Designing an antibody Fv against SepF

The target is SepF, a bacterial cell division protein. Its sequence: MSFSHSDGWHDVIVMTPQRFEEGLEAVLAVRDQRTVLLNLSRMDPDQAQRTADFVSGGVHALDGHQQRVGENVLLFAPASIRLDWLSRADQSPDPDTGHP

The site is a helical surface. It combines nonpolar residues (Phe20, Leu24, Val27, Leu28, Phe54, Ala61, Leu62) and two glycines (Gly57, Gly58) with polar or charged ones (Glu21, Glu25, Arg31, Gln47, Arg50).

The binder's starting variable domains: VH: QVQLQQSGAEVKKPGSSVKVSCKASGGSFSRTIISWVRQAPGQGLEWMGGILPIDEITNYAQKFQGRVTITADESTSTAYMELSSLRSEDTAVYYCAQFDFKIQALAYWGKGTLVTVSS VL: SYVLTQPPSASGTPGQRVAISCSGSNSNLRGIDVHWYQQLPGAAPKLLIYSNNKRASGVPDRFSGSNSGTSASLAISRLQSEDEADYYCAAPGGEFMSVVFGGGTKVTVL

Co-folded model of the target and the binder:
């Protein structure tokens, strides 16, 4: 499913890194205006945390967005992409519905 | 392997600025992190900030926020650190260091640039 | 405000074992990668140990590191006169790209 602001198609990259250095590619993908689903389940817990922290920091420096979507799964999106969660499926986006 | 060549020693007056260069060779400059670390005479190591050159993403230690600017030129593989509003306590050796993603540490260091701030 | 604390000095005679401690804020280094740097007089720091216990390339096996979860330690066995240097522990800081260094330990070879 597309995560677009009514732009139509948007690239979403699913990454399942095994090593910390692969986290750089996630940051660069967000810089290139792609949304990244980062699955850390194949990493040692300590390395997964370090990778999550690194990618989160890099994406934050790009003014991007992040959301935890599973125990070991994070979503990262560029600043230009609005994250809206379908936990309220069938709703139109409404800025007053529990968003800070 | 990775080598970091820093610019020469500088003597500066209080209130002025200094810009130290760090030229990298033997690696992938744009896809690494270059950090700046200073050491005042007889003191320990102090992280000042870093840059990821491919995006020019920077972060600075709070102590230096507003006075330090770190930049990079990918075409020359050179990082720069500029420190403004110099005071005598800024007298120090300034090192650049390169992060190694496999090691997850600052693995490669320049030889340092002595900056002396005196009237 | 994360702080790494080291003793200011340590000493030994040639052939002995010297250990240097590094403790984090609230005695907590759990899950933290601690690195160790050697700084010979007049020289830049050199990476010695990374990720708690891994030796950097070219580092003799008489250097070893550990992290108990409450403190980290650098040990120098078979101490030699050329080991006289300042030693710094380091860890990732809380901010992106940031590094926290310990205050340093001067090792003297008697």
């Amino acid at each position: 499913m597309s995560f677009s602001h009514s732009d139509g198609w948007h690239d979403v990259i699913v990454m399942t890194p095994q090593r910390f250095e692969e986290g750089l590619e996630a940051v660069l993908a967000v810089r290139d205006q792609r949304t990244v689903l980062l699955n850390l389940s194949r990493m040692d817990p300590d390395q997964a945390q370090r990778t999550a922290d690194f990618v989160s920091g890099g994406v934050h420096a790009l003014d991007g967005h992040q959301q935890r979507v599973g125990e070991n799964v994070l979503l990262f999106a560029p600043a230009s992409i609005r994250l809206d969660w379908l936990s309220r499926a069938d709703q139109s986006p409404d800025p007053d519905t529990g968003h800070p | 392997q990775v080598q970091l060549q820093q610019s020469g020693a500088e003597v500066k007056k209080p209130g002025s600025s200094v810009k130290v260069s760090c030229k990298a060779s033997g690696g992938s400059f744009s896809r690494t992190i270059i950090s700046w670390v200073r050491q005042a005479p007889g003191q320990g190591l102090e992280w000042m900030g870093g840059i990821l050159p491919i995006d020019e993403i920077t972060n600075y230690a709070q102590k230096f926020q507003g006075r330090v600017t770190i930049t990079a030129d990918e075409s020359t593989s050179t990082a720069y650190m500029e420190l403004s509003s110099l005071r005598s306590e800024d007298t120090a050796v300034y090192y650049c260091a390169q992060f190694d993603f496999k090691i997850q540490a600052l693995a490669y260091w320049g030889k340092g640039t002595l900056v002396t701030v005196s009237s | 405000s994360y702080v790494l604390t080291q003793p200011p000095s340590a000493s030994g005679t040639p052939g002995q074992r010297v250990a240097i401690s590094c403790s984090g804020s609230n005695s907590n280094l759990r899950g933290i990668d601690v690195h160790w740097y050697q700084q010979l007089p007049g020289a830049a720091p050199k990476l010695l140990i990374y990720s708690n216990n891994k030796r950097a390339s070219g580092v003799p096996d008489r250097f070893s590191g550990s992290n108990s979860g409450t403190s980290a330690s650098l040990a120098i066995s078979r101490l030699q006169s050329e080991d006289e240097a300042d030693y710094y522990c380091a860890a990732p800081g809380g901010e992106f790209m940031s590094v926290v260094f310990g205050g340093g330990t001067k090792v003297t070879v008697l």

Binder residues are marked HC (heavy chain) or LC (light chain) and numbered sequentially along each chain, not by an antibody scheme. Every structure and binding effect here is a computed estimate, presumably reasonable but never measured. Each variant is built on and compared with the reference, the best design so far, initially the starting design.

1. Q: HC Arg31 forms a salt bridge with target Glu25, and LC Phe96 rests on target Phe54, Gly57 and Gly58. What does HC p.Arg31Lys / LC p.Phe96Leu do?

A: Predicted affinity falls sharply, and no reliable binding pose emerges. Lysine keeps the charge but has less reach, and leucine covers less surface than phenylalanine. Either could matter.

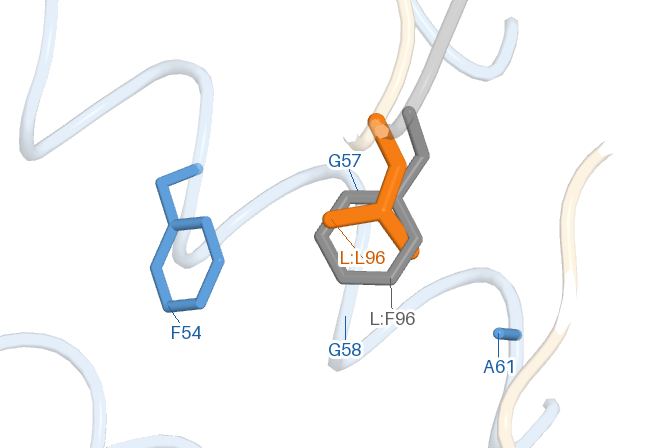
LC p.Phe96Leu beside target Phe54, Gly57, Gly58 and Ala61, with the old side chain gray, the new one orange and the target blue. These views use one predicted model apiece and draw its polar contacts as dashes; some don't hold up in repeat predictions, and the text doesn't count them.

2. Q: LC Asp33 lies against target Arg50 and pairs with its charge. How does LC p.Asp33Lys / p.Phe96Tyr fare, which also alters the ring on target Phe54?

A: It is predicted to be neutral, so the reference stays. LC Tyr96 keeps the old ring's contacts, LC Lys33 meets target Gln47, and LC Pro92 now touches target Arg50. HC Ile33 leaves target Phe54, and HC Asp55 loses its salt bridge to target Arg31. The charge pair at LC 33 seems dispensable here.

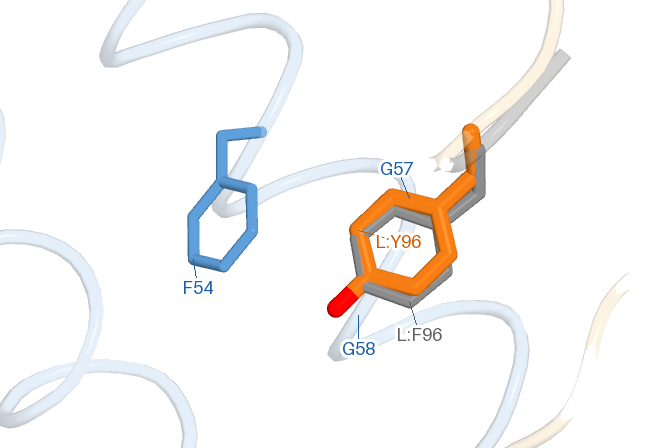
LC p.Phe96Tyr with target Phe54, Gly57 and Gly58.

3. Q: HC Phe101, in CDR-H3, sits among target Phe20, Glu21, Leu24 and Phe54, and LC Phe96 also reaches Phe54. What follows from HC p.Phe101Val / LC p.Phe96Val?

A: The variant underperforms badly in silico and has no dependable pose. Valine is hydrophobic but probably too short to replace both rings.

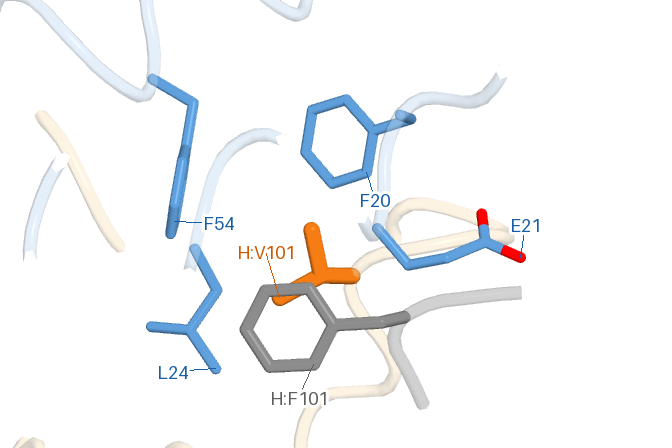
HC p.Phe101Val overlaid on the reference pose, with target Phe20, Glu21, Leu24 and Phe54.

4. Q: HC Ile54 contacts target Leu28, and its backbone hydrogen-bonds to target Arg31. HC Arg31 pairs with target Glu25, and LC Phe96 covers the target's glycines. What about HC p.Arg31Ile / p.Ile54Gln / LC p.Phe96Arg?

A: The set is predicted to be strongly deleterious, with the pose unresolved. It removes a charge partner and puts polar groups on nonpolar surface, all plausible costs.

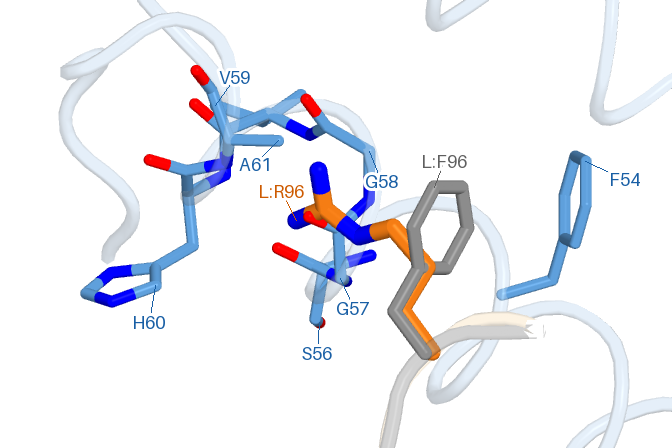
LC p.Phe96Arg overlaid on the reference pose, with target Phe54, Gly57, Gly58 and their neighbors.

5. Q: HC Gln104 leans on target Phe20 and hydrogen-bonds to target Gln47, while HC Phe101 shares Phe20. How does HC p.Phe101Tyr / p.Gln104Arg compare?

A: Predicted affinity drops steeply, and the model cannot place the Fv with confidence. The hydroxyl may be awkward to bury, or the arginine may be repelled by target Arg50.

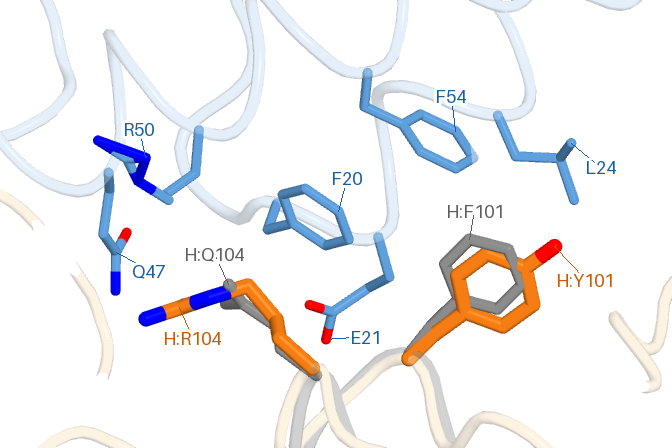
HC p.Phe101Tyr / p.Gln104Arg with target Phe20, Glu21, Leu24, Gln47, Arg50 and Phe54.

6. Q: HC Arg31 and HC Gln104 make polar links to target Glu25 and Gln47, respectively. What is the effect of HC p.Arg31Glu / p.Gln104Ile?

A: In silico it underperforms by a wide margin, without a trustworthy pose. Glutamate would face a like charge, and isoleucine's side chain cannot hydrogen-bond, so both links are probably lost.

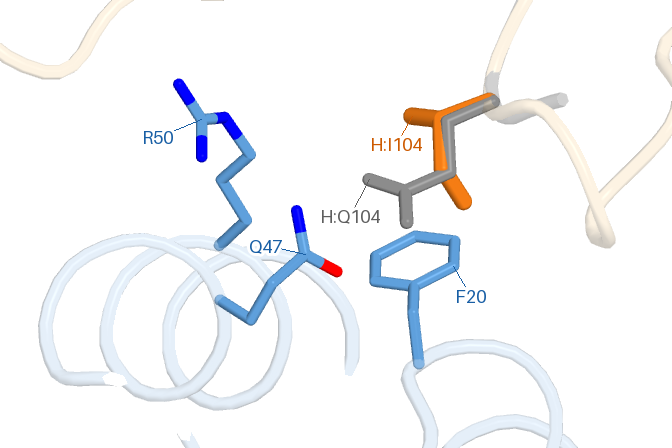
HC p.Gln104Ile overlaid on the reference pose, with target Phe20, Gln47 and Arg50.

7. Q: HC Phe99 presses on target Phe20, while LC Glu95 has no consistent target contact. What happens with HC p.Phe99His / LC p.Glu95Gln?

A: A large fall in predicted affinity comes with an uncertain pose. Histidine may be too polar for target Phe20, though an indirect effect of the LC mutation remains possible.

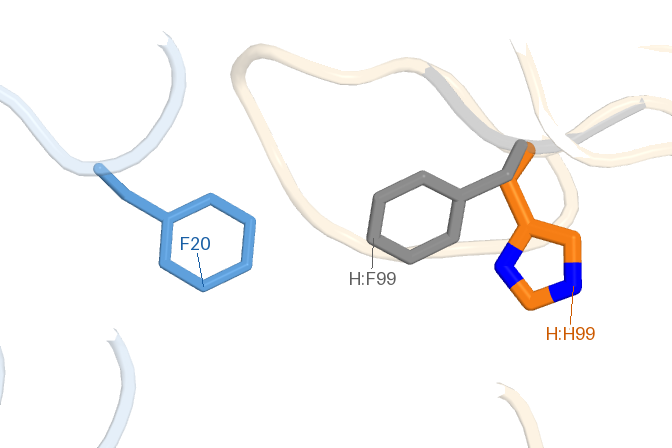
HC p.Phe99His overlaid on the reference pose, with target Phe20.

8. Q: HC Phe99 and HC Gln104 both touch target Phe20. Where does HC p.Phe99Met / p.Gln104Thr stand?

A: It is predicted to be highly deleterious, and no convincing complex forms. Methionine lacks a flat ring, and threonine may be too short to reach target Gln47.

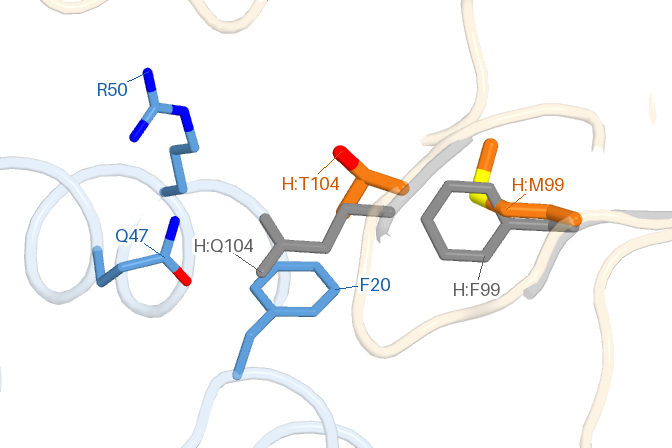
HC p.Phe99Met / p.Gln104Thr overlaid on the reference pose, with target Phe20, Gln47 and Arg50.

9. Q: HC Phe101 contacts target Phe20, Glu21, Leu24 and Phe54, and HC Gln104 bonds to target Gln47. What does HC p.Phe101Trp / p.Gln104Arg bring?

A: The variant greatly underperforms in silico, its placement unclear. Tryptophan may crowd the site, but HC Arg104, shared with variant 5, could explain both results.

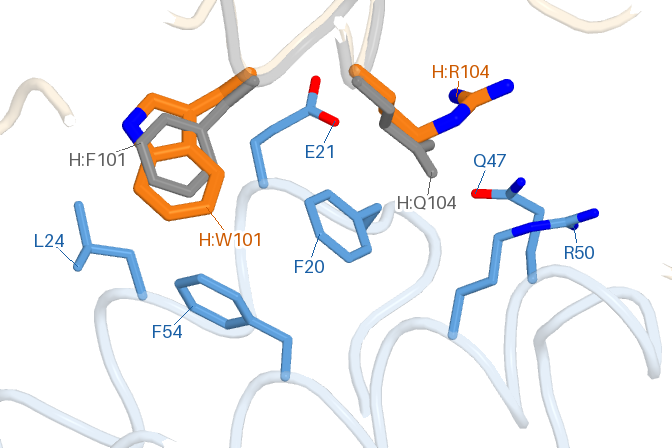
HC p.Phe101Trp / p.Gln104Arg overlaid on the reference pose, with target Phe20, Glu21, Leu24, Gln47, Arg50 and Phe54.

10. Q: HC Lys102 only grazes target Glu21, and LC Asp33 is salt-bridged to target Arg50. How does HC p.Lys102Arg / LC p.Asp33Asn do?

A: Predicted affinity falls heavily, with no settled pose. The contacts do not explain this well, since variant 2 gave up the same salt bridge without penalty.

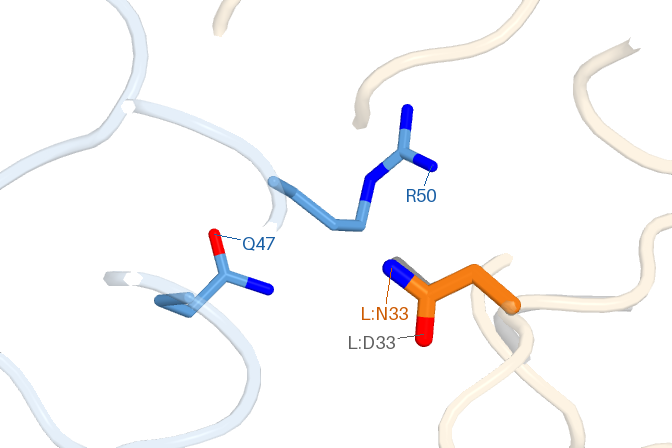
LC p.Asp33Asn with target Gln47 and Arg50.

11. Q: HC Asp55 lies on target Arg31 in a salt bridge, and the backbone of LC Gly31 hydrogen-bonds to target Arg50. What comes of HC p.Asp55Tyr / LC p.Gly31Leu?

A: The variant outperforms in silico and becomes the reference. HC Tyr55 spreads over target Leu28, Arg31 and Asp32, hydrogen-bonding to Asp32, and LC Leu31 contacts target Gln49. HC Ile54 loses its backbone bond to target Arg31. The added packing probably outweighs the lost polar links, though neither mutation is isolated.

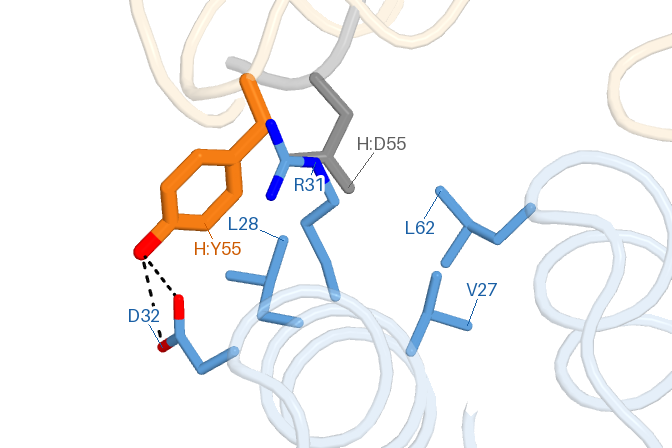
HC p.Asp55Tyr with target Val27, Leu28, Arg31, Asp32 and Leu62.

12. Q: LC Phe96 now touches target Ala61 as well as Phe54, Gly57 and Gly58, and HC Arg31 still pairs with target Glu25. What does HC p.Arg31Val / LC p.Phe96Asn do?

A: The pair is predicted to be severely deleterious, leaving the pose in doubt. Valine cannot form the salt bridge, and asparagine is likely a poor cover for nonpolar surface.

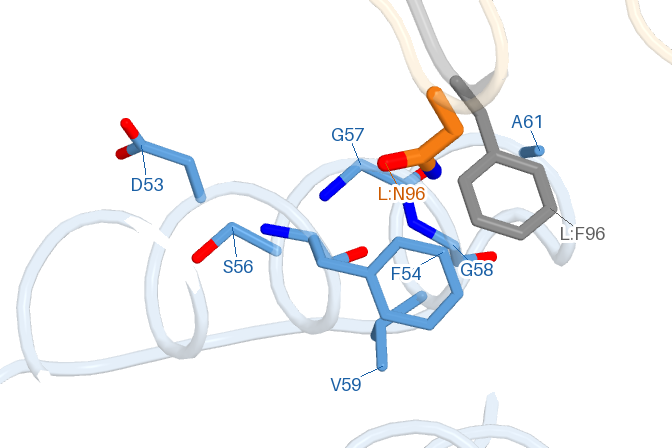
LC p.Phe96Asn overlaid on the reference pose, with target Phe54, Gly57, Gly58, Ala61 and their neighbors.

13. Q: HC Gln104 touches target Phe20 and now hydrogen-bonds to both target Gln47 and Arg50. HC Phe101 keeps its original contacts. How does HC p.Phe101Asn / p.Gln104Leu fare?

A: Predicted affinity plunges, and no credible pose is found. The polarity seems reversed, with an amide facing hydrophobic residues and a hydrocarbon facing hydrogen-bond partners.

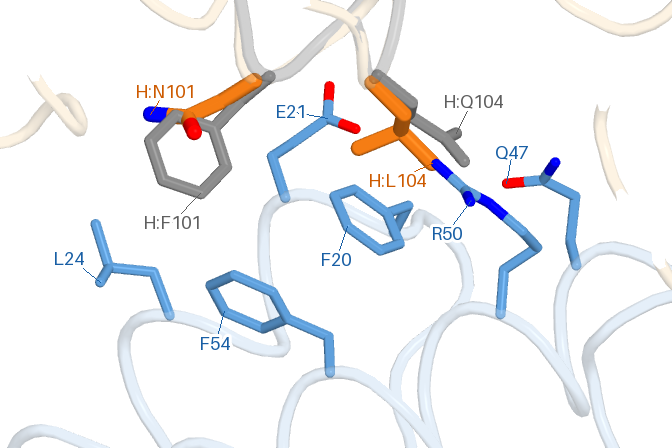
HC p.Phe101Asn / p.Gln104Leu overlaid on the reference pose, with target Phe20, Glu21, Leu24, Gln47, Arg50 and Phe54.

14. Q: HC Tyr55 covers target Leu28 and Arg31 and bonds to target Asp32, while LC Val99 makes no lasting target contact. What about HC p.Tyr55Leu / LC p.Val99Arg?

A: Predicted affinity rises, and this becomes the reference. HC Leu55 nestles against target Val27, Leu28 and Arg31, while LC Arg99 still has no regular contact. HC Ile54 regains its backbone bond, HC Arg31 reaches target Leu24, and HC Ile57 reaches target Ala61. Packing is lost from HC Ile33 to target Phe54, HC Leu52 to target Leu24, and LC Leu31 to target Gln49. Leucine may seat CDR-H2 better, although the LC mutation could contribute.

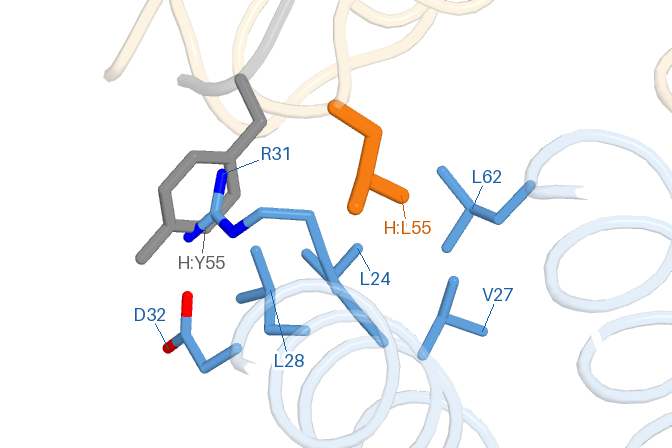
HC p.Tyr55Leu with target Leu24, Val27, Leu28, Arg31, Asp32 and Leu62.

15. Q: HC Leu52 only brushes target Leu24 and Phe54. LC Ile32 touches target Gln49 and makes a backbone hydrogen bond to target Arg50, and LC Phe96 lies on target Phe54, Gly57 and Gly58. What is the effect of HC p.Leu52Ile / LC p.Ile32Leu / p.Phe96Leu?

A: The set is predicted to be beneficial and is kept. HC Ile52 settles on target Phe54, LC Leu32 retains only the backbone bond, and LC Leu96 contacts target Phe54 and Gly57. Firmer packing around Phe54 may be the reason. LC Leu96 also appeared in variant 1, so that loss may reflect HC Lys31 or the different background.

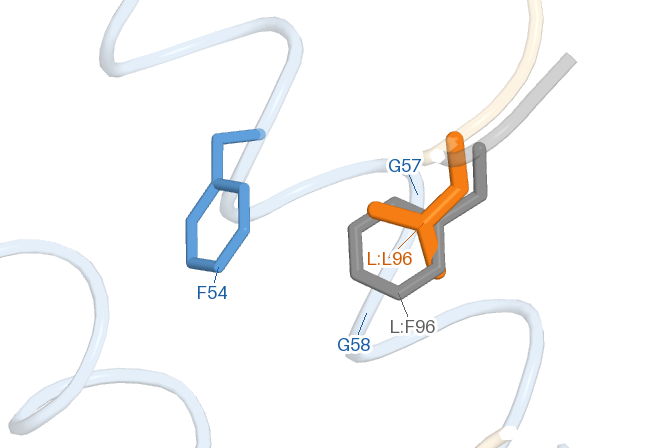
LC p.Phe96Leu with target Phe54, Gly57 and Gly58.

Variant 15 is the best design overall, far outperforming the start in silico with a confidently modelled interface. It carries HC p.Leu52Ile / p.Asp55Leu and LC p.Gly31Leu / p.Ile32Leu / p.Phe96Leu / p.Val99Arg.

Its sequence: VH: QVQLQQSGAEVKKPGSSVKVSCKASGGSFSRTIISWVRQAPGQGLEWMGGIIPILEITNYAQKFQGRVTITADESTSTAYMELSSLRSEDTAVYYCAQFDFKIQALAYWGKGTLVTVSS VL: SYVLTQPPSASGTPGQRVAISCSGSNSNLRLLDVHWYQQLPGAAPKLLIYSNNKRASGVPDRFSGSNSGTSASLAISRLQSEDEADYYCAAPGGELMSRVFGGGTKVTVL

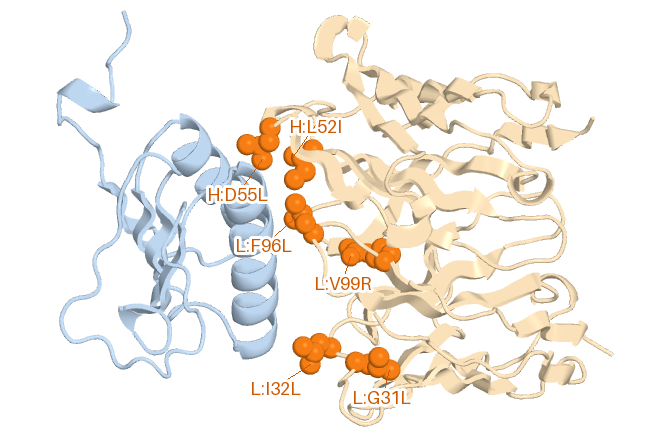
The whole final complex, with the target pale blue, the binder pale orange and side chains that differ from the start as orange spheres.

The predictions favor a hydrophobic center with polar anchors around it. HC Phe99 and Phe101 cover target Phe20, with HC Phe101 extending to target Leu24 and Phe54. Aliphatic side chains at HC 52, 54, 55 and 57 suit the surface formed by target Val27, Leu28, Phe54, Ala61 and Leu62. LC 96 accepts an aromatic ring or, in the final setting, leucine. The anchors are HC Arg31 for target Glu25 and HC Gln104 for target Gln47 and Arg50. LC Leu32, Asp33 and Ser51 also engage Arg50, though the LC Asp33 salt bridge appears optional.

The predictions argue against replacing HC Arg31, Phe99, Phe101 or Gln104, and against valine, asparagine or arginine at LC 96. All of these changes came with other mutations, so the individual cost of each remains an inference.